Mutations in a minibinder against ribosomal RNA large subunit methyltransferase H

The target is ribosomal RNA large subunit methyltransferase H from Gammaproteobacteria.

Target sequence: MILNHYGIEQKVIKLNLIYIKNSKTKYIKEFENDLITRIKRLIEIKTIPLSHKKKFSSNKELINHEGELFMKELKDIDIFYCFDKEGEKFNSENFSKLIFSQNKTIHLIIGGAFGISADVKTKAKKLISFSDMEFSHEIFRIMLLEQIYRAQCIFTNHPYHQN

Starting minibinder sequence: MSKAEKLFEEIKNLSFDEIREFLTALAERGLLDEETFVKAMSKLYKHNPKNHRELMEFFLEFYNKFFGR

Modelled complex:
């Protein structure tokens, strides 16, 4: 039995991972599923891929359309977080505290190839960064899932984080 | 067997130094595509449960070097 800060049984955290689907999605699926399975002890993850059918003549038009998809998905959501390389820097301990201090479903937003529209970022509770390194958004999703797994390990078993 | 399965079988018992050297040689010769690399690393991650953090760090560093933008 795992106890929270107040000595009460820790409630399962619900987490929605909202992202833009692209052509690489299928070949990382096995890796993604393995990580999600390892996380399910205290965190229930739901992945929500968003997609579009149009090709755009500019990155600005693409980013704006992706923003509309996010805003539609987030329509009734008060609190969500975006990943952005210029966001607030988090280490694994601070990320664990963020996740396990929540009493509502956590909504995490990963932008497409060219980032997240300003409209979405302005509404986010916080912009988060783990690294200045650029990844494809599929590979960023793998890194994020590992960070979520580590956050769970920190909450349940502090000594292994430092190794 | 798929390319990813063949690659996984070649590297599953190697040390990380040996894996890095082997994969770097393939990538520099243009013989390692992104999909094959990602799928093989997924298999290695599943196969090697005690080294998940080290393996993830290797995966991300190698990916960024050879397949990043």
């Amino acid at each position: 039995m795992i106890l929270n800060h107040y000595g009460i049984e820790q409630k399962v955290i619900k987490l929605n991972l909202i992202y833009i689907k692209n052509s690489k999605t299928k070949y990382i699926k096995e890796f993604e599923n393995d990580l999600i399975t390892r996380i399910k002890r205290l965190i229930e993850i739901k992945t929500i891929p968003l997609s579009h059918k149009k090709k755009f003549s500019s990155n600005k038009e693409l980013i704006n359309h992706e923003g509309e998809l996010f805003m539609k998905e987030l329509k009734d959501i008060d609190i969500f977080y975006c990943f952005d390389k210029e966001g607030e820097k988090f280490n694994s301990e601070n990320f664990s505290k963020l996740i396990f201090s929540q009493n509502k479903t956590i909504h995490l937003i990963i932008g497409g190839a060219f980032g997240i529209s300003a409209d979405v970022k302005t509404k986010a509770k916080k912009l988060i960064s783990f690294s200045d390194m650029e990844f494809s958004h599929e590979i960023f999703r793998i890194m994020l899932l590992e960070q979520i797994y580590r956050a769970q390990c920190i909450f349940t078993n502090h000594p292994y984080h430092q190794n | 067997m798929s390319k990813a399965e063949k690659l996984f079988e070649e590297i599953k018992n190697l040390s990380f130094d040996e894996i890095r050297e082997f994969l770097t040689a393939l990538a520099e010769r243009g013989l390692l595509d992104e999909e094959t690399f990602v799928k093989a690393m997924s298999k290695l991650y599943k196969h090697n449960p005690k080294n998940h953090r080290e393996l993830m760090e290797f995966f991300l560093e190698f990916y960024n070097k050879f397949f990043g933008r």

All structures and effects on binding described here are computed predictions, not measurements.

1. The first mutant combines F59V and N64F in helix 4 of the binder. It ranks worse than the starting design, which remains the reference, meaning the best design so far. Phe59 lies against the target's Phe31 and Ile139, whereas the smaller valine only grazes Phe31. Phe64 keeps the asparagine's contact with target Met133 and adds Phe135. The lost hydrophobic contact at 59 may outweigh this gain, although the mutations are not tested separately.

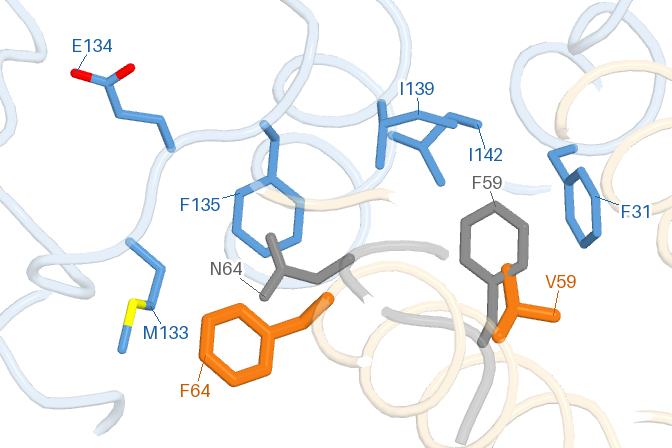
N64F and F59V near target Phe31, Met133, Phe135 and Ile139, with old side chains in gray, new ones in orange and target residues in blue. Here and below, any dashes link polar atoms that lie close in one sampled model; the discussion ignores those that don't recur across predictions.

2. Predicted binding is reduced by V38L and K39I in helix 3 together with N64I, and they are discarded. Val38 rests against target Tyr27 and Ile28, and Lys39 against Tyr27, but their replacements hardly reach these partners. The binder's Glu34 and Ser42 also lose hydrogen bonds to Tyr27 and the Phe31 backbone, respectively. Ile64 gains target Phe135, yet helix 3 seems to sit less well despite its added hydrophobicity.

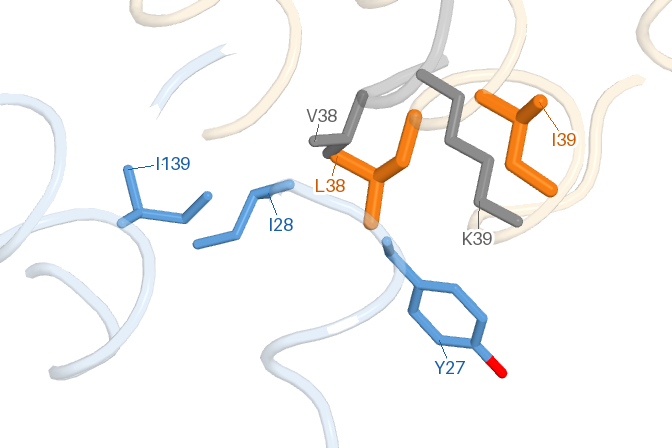
V38L and K39I beside target Tyr27, Ile28 and Ile139.

3. With E34K and K39S, predicted binding is essentially unchanged, so the reference stays. Glu34 forms a salt bridge with target Lys24 and a hydrogen bond with Tyr27; the lysine gives these up and pairs with target Glu138. The short Ser39 retains little contact with Tyr27. One ion pair may simply substitute for another.

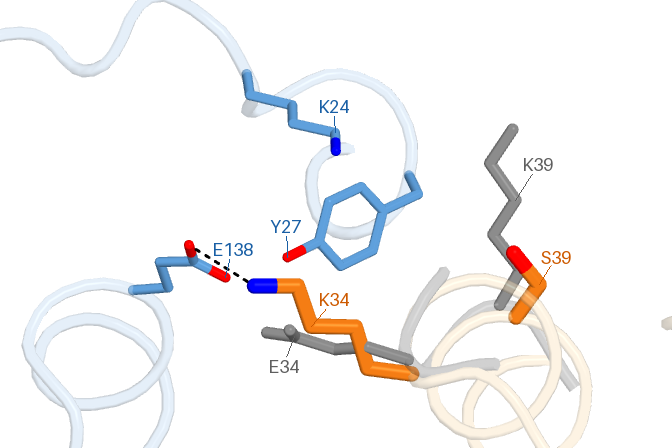
E34K and K39S with target Lys24, Tyr27 and Glu138.

4. L60K, in helix 4, ranks about the same as the reference and is not kept. Like leucine, the lysine contacts target Phe135 and Met143, presumably through its hydrocarbon stem. Its charged tip forms a salt bridge with target Glu146 but also approaches Arg150, so attraction and repulsion may roughly cancel.

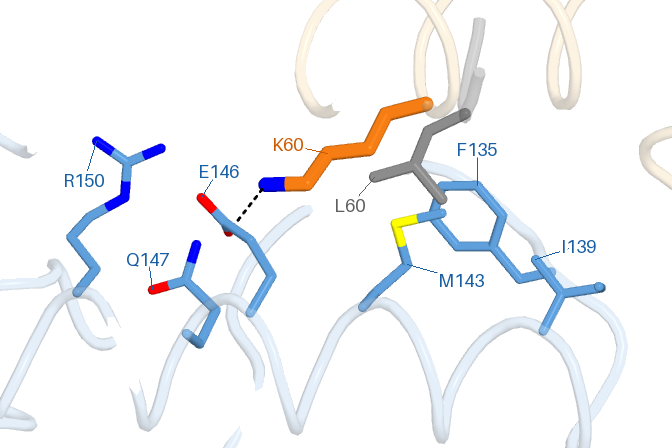
L60K among target Phe135, Met143, Glu146 and Arg150.

5. E35I leaves predicted binding about where it was, and the reference retains Glu35. Both side chains touch target Tyr27 from helix 3, and no other contact changes. This position appears to depend little on charge and to gain little from a hydrophobic group.

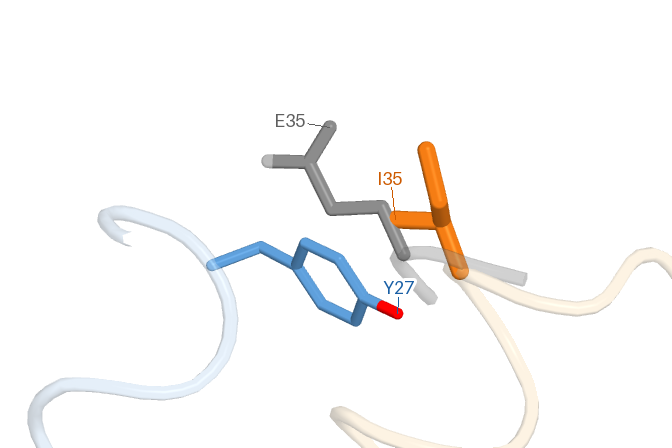
E35I next to target Tyr27.

6. M56F improves predicted binding and becomes the reference. In helix 4, Met56 meets target Phe31, Ile142 and Glu146; phenylalanine preserves these contacts and extends to Met143. A broad, rigid ring probably fills this largely hydrophobic site better than a flexible chain. Elsewhere, the binder's Tyr45 gains a hydrogen bond to target Tyr160, and its Glu57 a salt bridge with Arg150.

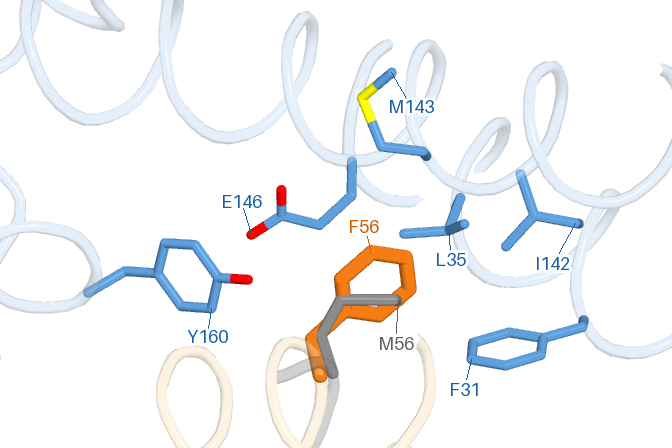
M56F surrounded by target Phe31, Ile142, Met143 and Glu146.

7. A mutant carrying E35P, K39E and F56M ranks worse and is set aside. Pro35 and Glu39 still touch target Tyr27, but the restored methionine loses Met143, and the binder's Glu34 disengages from Tyr27. Undoing M56F is a likely cause, given the previous mutant. Proline, which lacks a backbone hydrogen-bond donor, could also disturb helix 3.

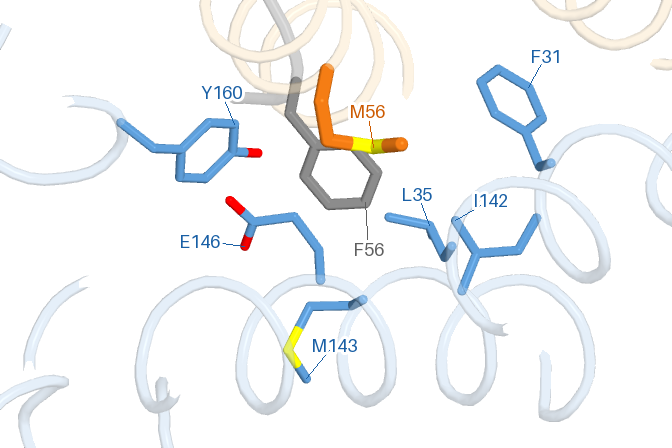
F56M with target Phe31, Ile142, Met143 and Glu146.

8. F56L alone reduces predicted binding, so Phe56 stays. Leucine keeps target Phe31 and picks up Leu35, but loses Ile142, Met143 and Glu146. Hydrophobicity by itself seems insufficient here: the side chain apparently needs the size and shape to span the target helices bearing Phe31 and Ile142.

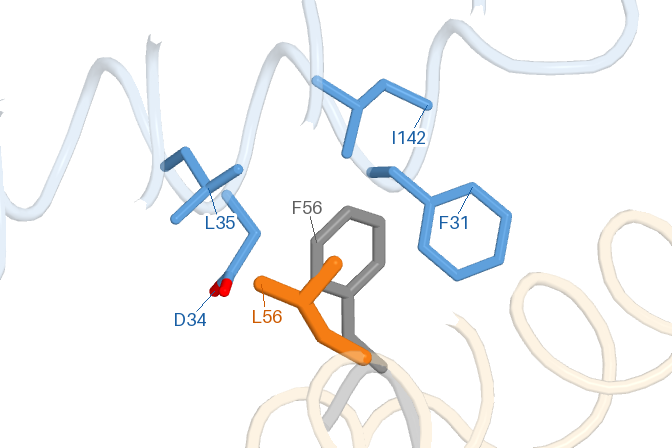
F56L with target Phe31, Leu35 and Ile142, the old binder laid onto the new pose.

9. The single mutation V38Y ranks far worse and is dropped. Val38 sits against target Tyr27 in the reference, but the mutant cannot be placed on the target reliably, so its contacts cannot be interpreted. A plausible inference is that this part of helix 3 has too little room for an aromatic ring, consistent with the poor contact made by Leu38 earlier.

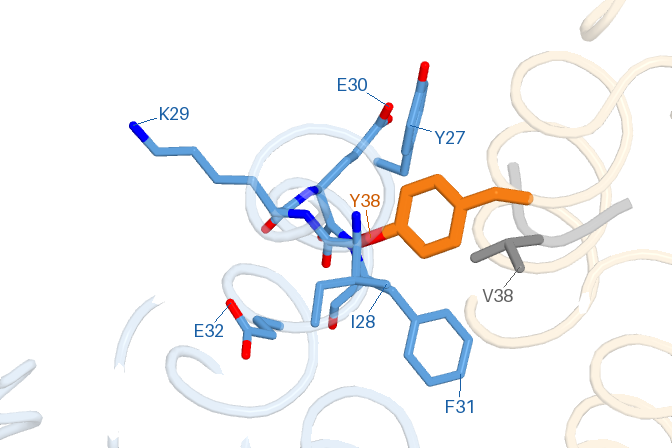
V38Y near target Tyr27, Ile28 and Phe31.

10. Y45L, R53K and L60R together produce no appreciable change in predicted binding and are not adopted. Leu45, in helix 3, retains target Phe31 but loses the tyrosine's contacts with Leu35 and Arg38 and its hydrogen bond to Tyr160. Lys53 touches less of the target's C-terminal region than arginine does, but bonds to the Tyr160 backbone and escapes the nearby positive charge of Arg150. Arg60 keeps Met143 and loses Phe135. A new hydrogen bond from binder His52 to target Glu146 may help offset the losses.

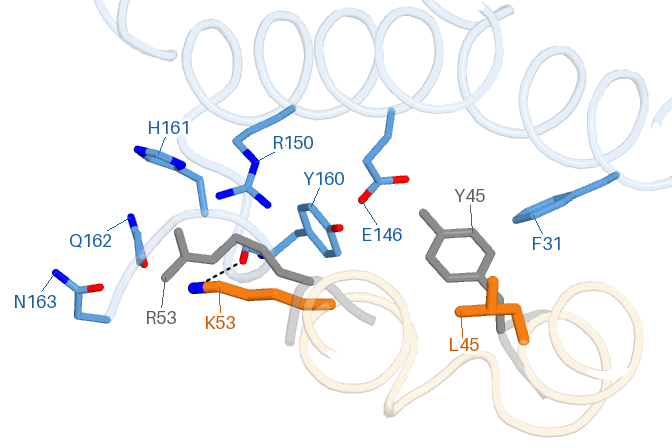
R53K and Y45L with target Phe31, Arg150, Tyr160 and His161.

11. Predicted binding is greatly reduced by S42V, Y45D and R53Q, and the reference stands. The original Ser42 and Tyr45 both touch target Phe31, while Arg53 lies along Arg150, Tyr160, His161 and Asn163. No dependable binding arrangement emerges for the mutant. A short, charged aspartate beside target Phe31 and Leu35 is a reasonable suspect, since leucine at 45 is tolerated in the previous mutant, but no mutation is isolated.

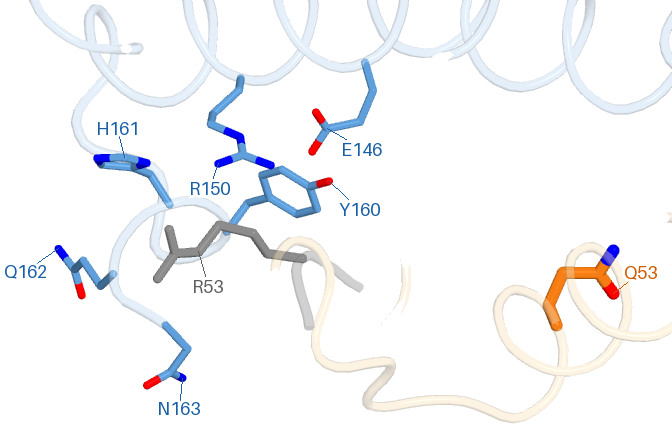
R53Q with target Arg150, Tyr160, His161 and Asn163, the mutant laid onto the earlier design's pose.

12. The pair K39R and H52L ranks better, and both mutations enter the reference. Arg39 touches target Tyr27 as lysine does. Leu52, in helix 4, keeps the histidine's contact with target Tyr160 but gives up its hydrogen bond to Arg38, which now bonds to the backbone of binder Tyr45. Either new side chain could suit its neighboring aromatic ring better, though such similar contacts do not clearly explain the gain.

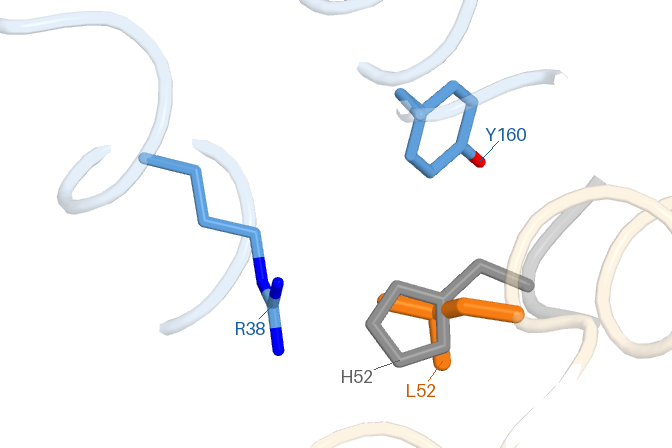
H52L with target Arg38 and Tyr160.

13. Combining E34D, N51D and F56L sharply reduces predicted binding, and none is kept. Asp34 preserves the glutamate's interactions with target Tyr27 and adds a salt bridge to Lys24. In the loop before helix 4, Asp51 loses the asparagine's marginal contact with target Asn163. Leu56 again fails to reach Ile142 and Met143, and the binder's Lys43 loses a salt bridge with target Glu30. F56L probably contributes, as it ranks worse alone, but may not account for the whole drop.

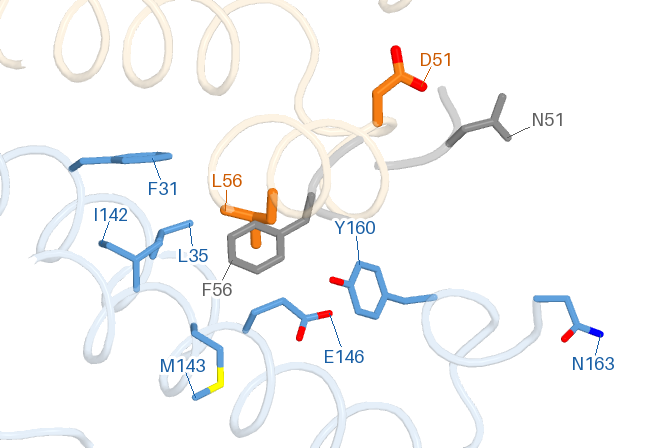
F56L and N51D with target Phe31, Leu35, Ile142, Met143 and Asn163.

14. S42L, K46Q and L52R yield a mutant with improved predicted binding, which replaces the reference. Leu42 trades the serine's hydrogen bond to the target's Phe31 backbone for wider contact across Glu30, Phe31 and Asp34. Gln46, also in helix 3, hydrogen-bonds to Asp34, which the lysine merely touches. Arg52 keeps target Tyr160 and adds contact with Arg38 despite their like charges. Fuller coverage of the helix bearing Phe31 may explain the gain, but the credit cannot be divided.

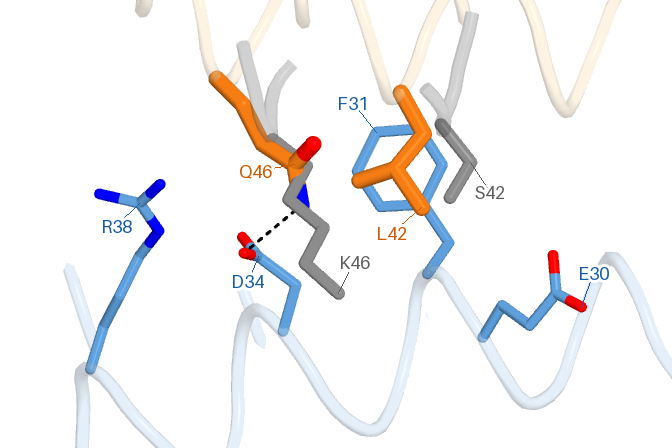
S42L and K46Q facing target Glu30, Phe31 and Asp34.

15. The mutant with R20K, R53K and Y63I ranks better and is carried forward. Position 20, in helix 2, has no persistent target contact with either residue. Lys53 remains against target Arg150 and Tyr160, losing Asn163 but bonding to the His161 backbone. Ile63 touches target Ile139, as the tyrosine does. Among unmutated binder residues, Arg52 gains a hydrogen bond to target Tyr149, and the terminal Arg69 forms a backbone-to-backbone hydrogen bond with Ser136. The smaller residue at 63 might let the tail settle closer, though this is not tested alone.

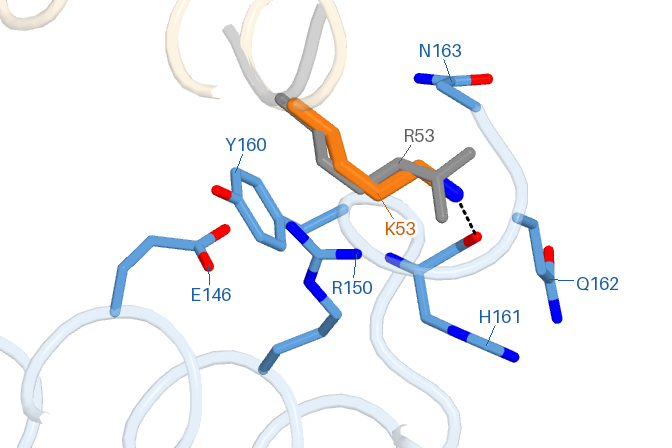
R53K with target Arg150, Tyr160, His161 and Asn163.

16. Predicted binding is reduced when I63V accompanies R69H, so the reference is retained. Val63 still meets target Ile139. Arg69 hydrogen-bonds to target Ser136, pairs with Glu138 and lies against Ile139, whereas His69 makes no lasting contact. Histidine is shorter and mostly uncharged, and release of the tail is a likely explanation, although the smaller valine may contribute.

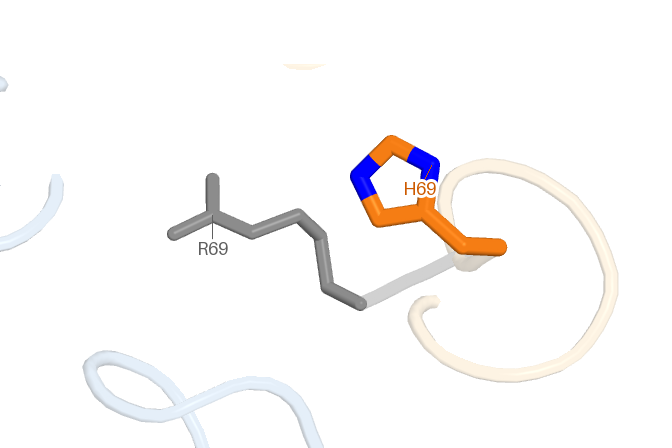
R69H, with the old binder laid onto the new pose and no target residue close enough to be drawn.

17. F59M ranks level with the reference, which keeps Phe59. Methionine maintains the contact with target Phe31. Nearby, the binder's Phe56 gains target Leu35 and its Leu60 gains Ile142, while Arg69 loses part of its hold on Ser136 and Ile139. Position 59 seems to accept a long nonpolar side chain without requiring a ring.

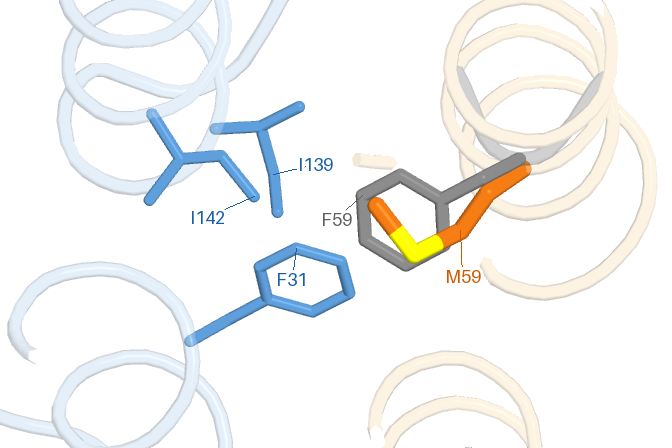
F59M with target Phe31, Ile139 and Ile142.

18. R39D, K50S and R69T give a mutant that ranks far worse and is not adopted. Arg39 touches target Tyr27 and forms a salt bridge with Glu30; aspartate loses both and places a negative charge near Glu30. Ser50 loses the loop lysine's faint contact with target Asn163, and Thr69 loses the arginine's interactions with Ser136, Glu138 and Ile139. The binder's Glu34 and Tyr45 also lose hydrogen bonds to target Tyr27 and Tyr160. Removing arginines that face target glutamates probably weakens separate parts of the modelled interface at once.

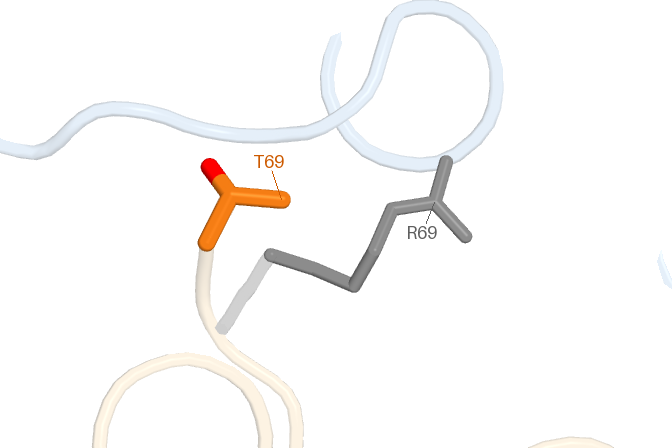
R69T, with the old binder laid onto the new pose and no target residue near enough to be drawn.

The best design overall is mutant 15, which ranks far better than the start and has a confidently predicted interface. It carries R20K, K39R, S42L, K46Q, R52 in place of His52, R53K, M56F and Y63I.

Final sequence: MSKAEKLFEEIKNLSFDEIKEFLTALAERGLLDEETFVRAMLKLYQHNPKNRKELFEFFLEFINKFFGR

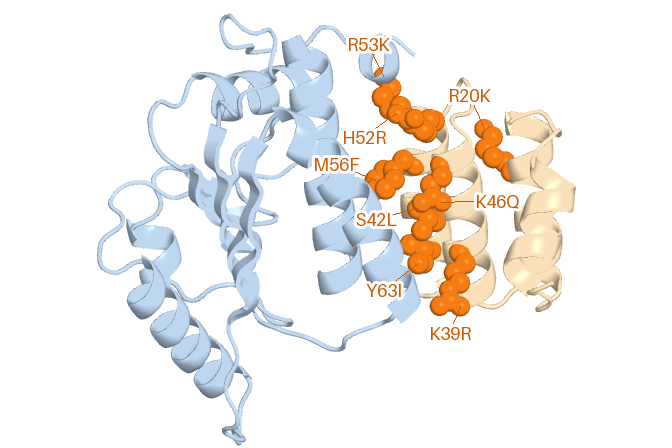
The whole final complex, with the target in pale blue, the binder in pale orange and side chains that differ from the start as orange spheres.

The predictions favor a binder whose helices 3 and 4 gather hydrophobic side chains around the target's Phe31. The clearest preference is at binder position 56, where phenylalanine also reaches target Ile142, Met143 and Glu146 and ranks above both methionine and leucine. Binder Leu42, Tyr45 and either phenylalanine or methionine at 59 complete the cover over Phe31. Leu60 and Ile63 extend it to target Phe135, Met143 and Ile139, though 60 also tolerates lysine. Against target Tyr27, a compact valine is favored at binder position 38, while 35 accepts glutamate or isoleucine.

Around this core, the favored design pairs binder Arg39 with target Glu30, Gln46 with Asp34, Glu57 with Arg150, and Arg69 with Ser136 and Glu138. The binder's long Arg52 and Lys53 lie against target Tyr160 and hydrogen-bond nearby, despite neighboring positive charges. Most of these assignments rest on combined mutations or modelled contacts and are less certain than that of Phe56.

The predictions argue most directly against tyrosine at binder position 38 and against replacing the ring at 56 with an aliphatic chain. More tentatively, they disfavor valine at 59, aspartate at 39 or 45, and a shorter side chain in place of Arg69.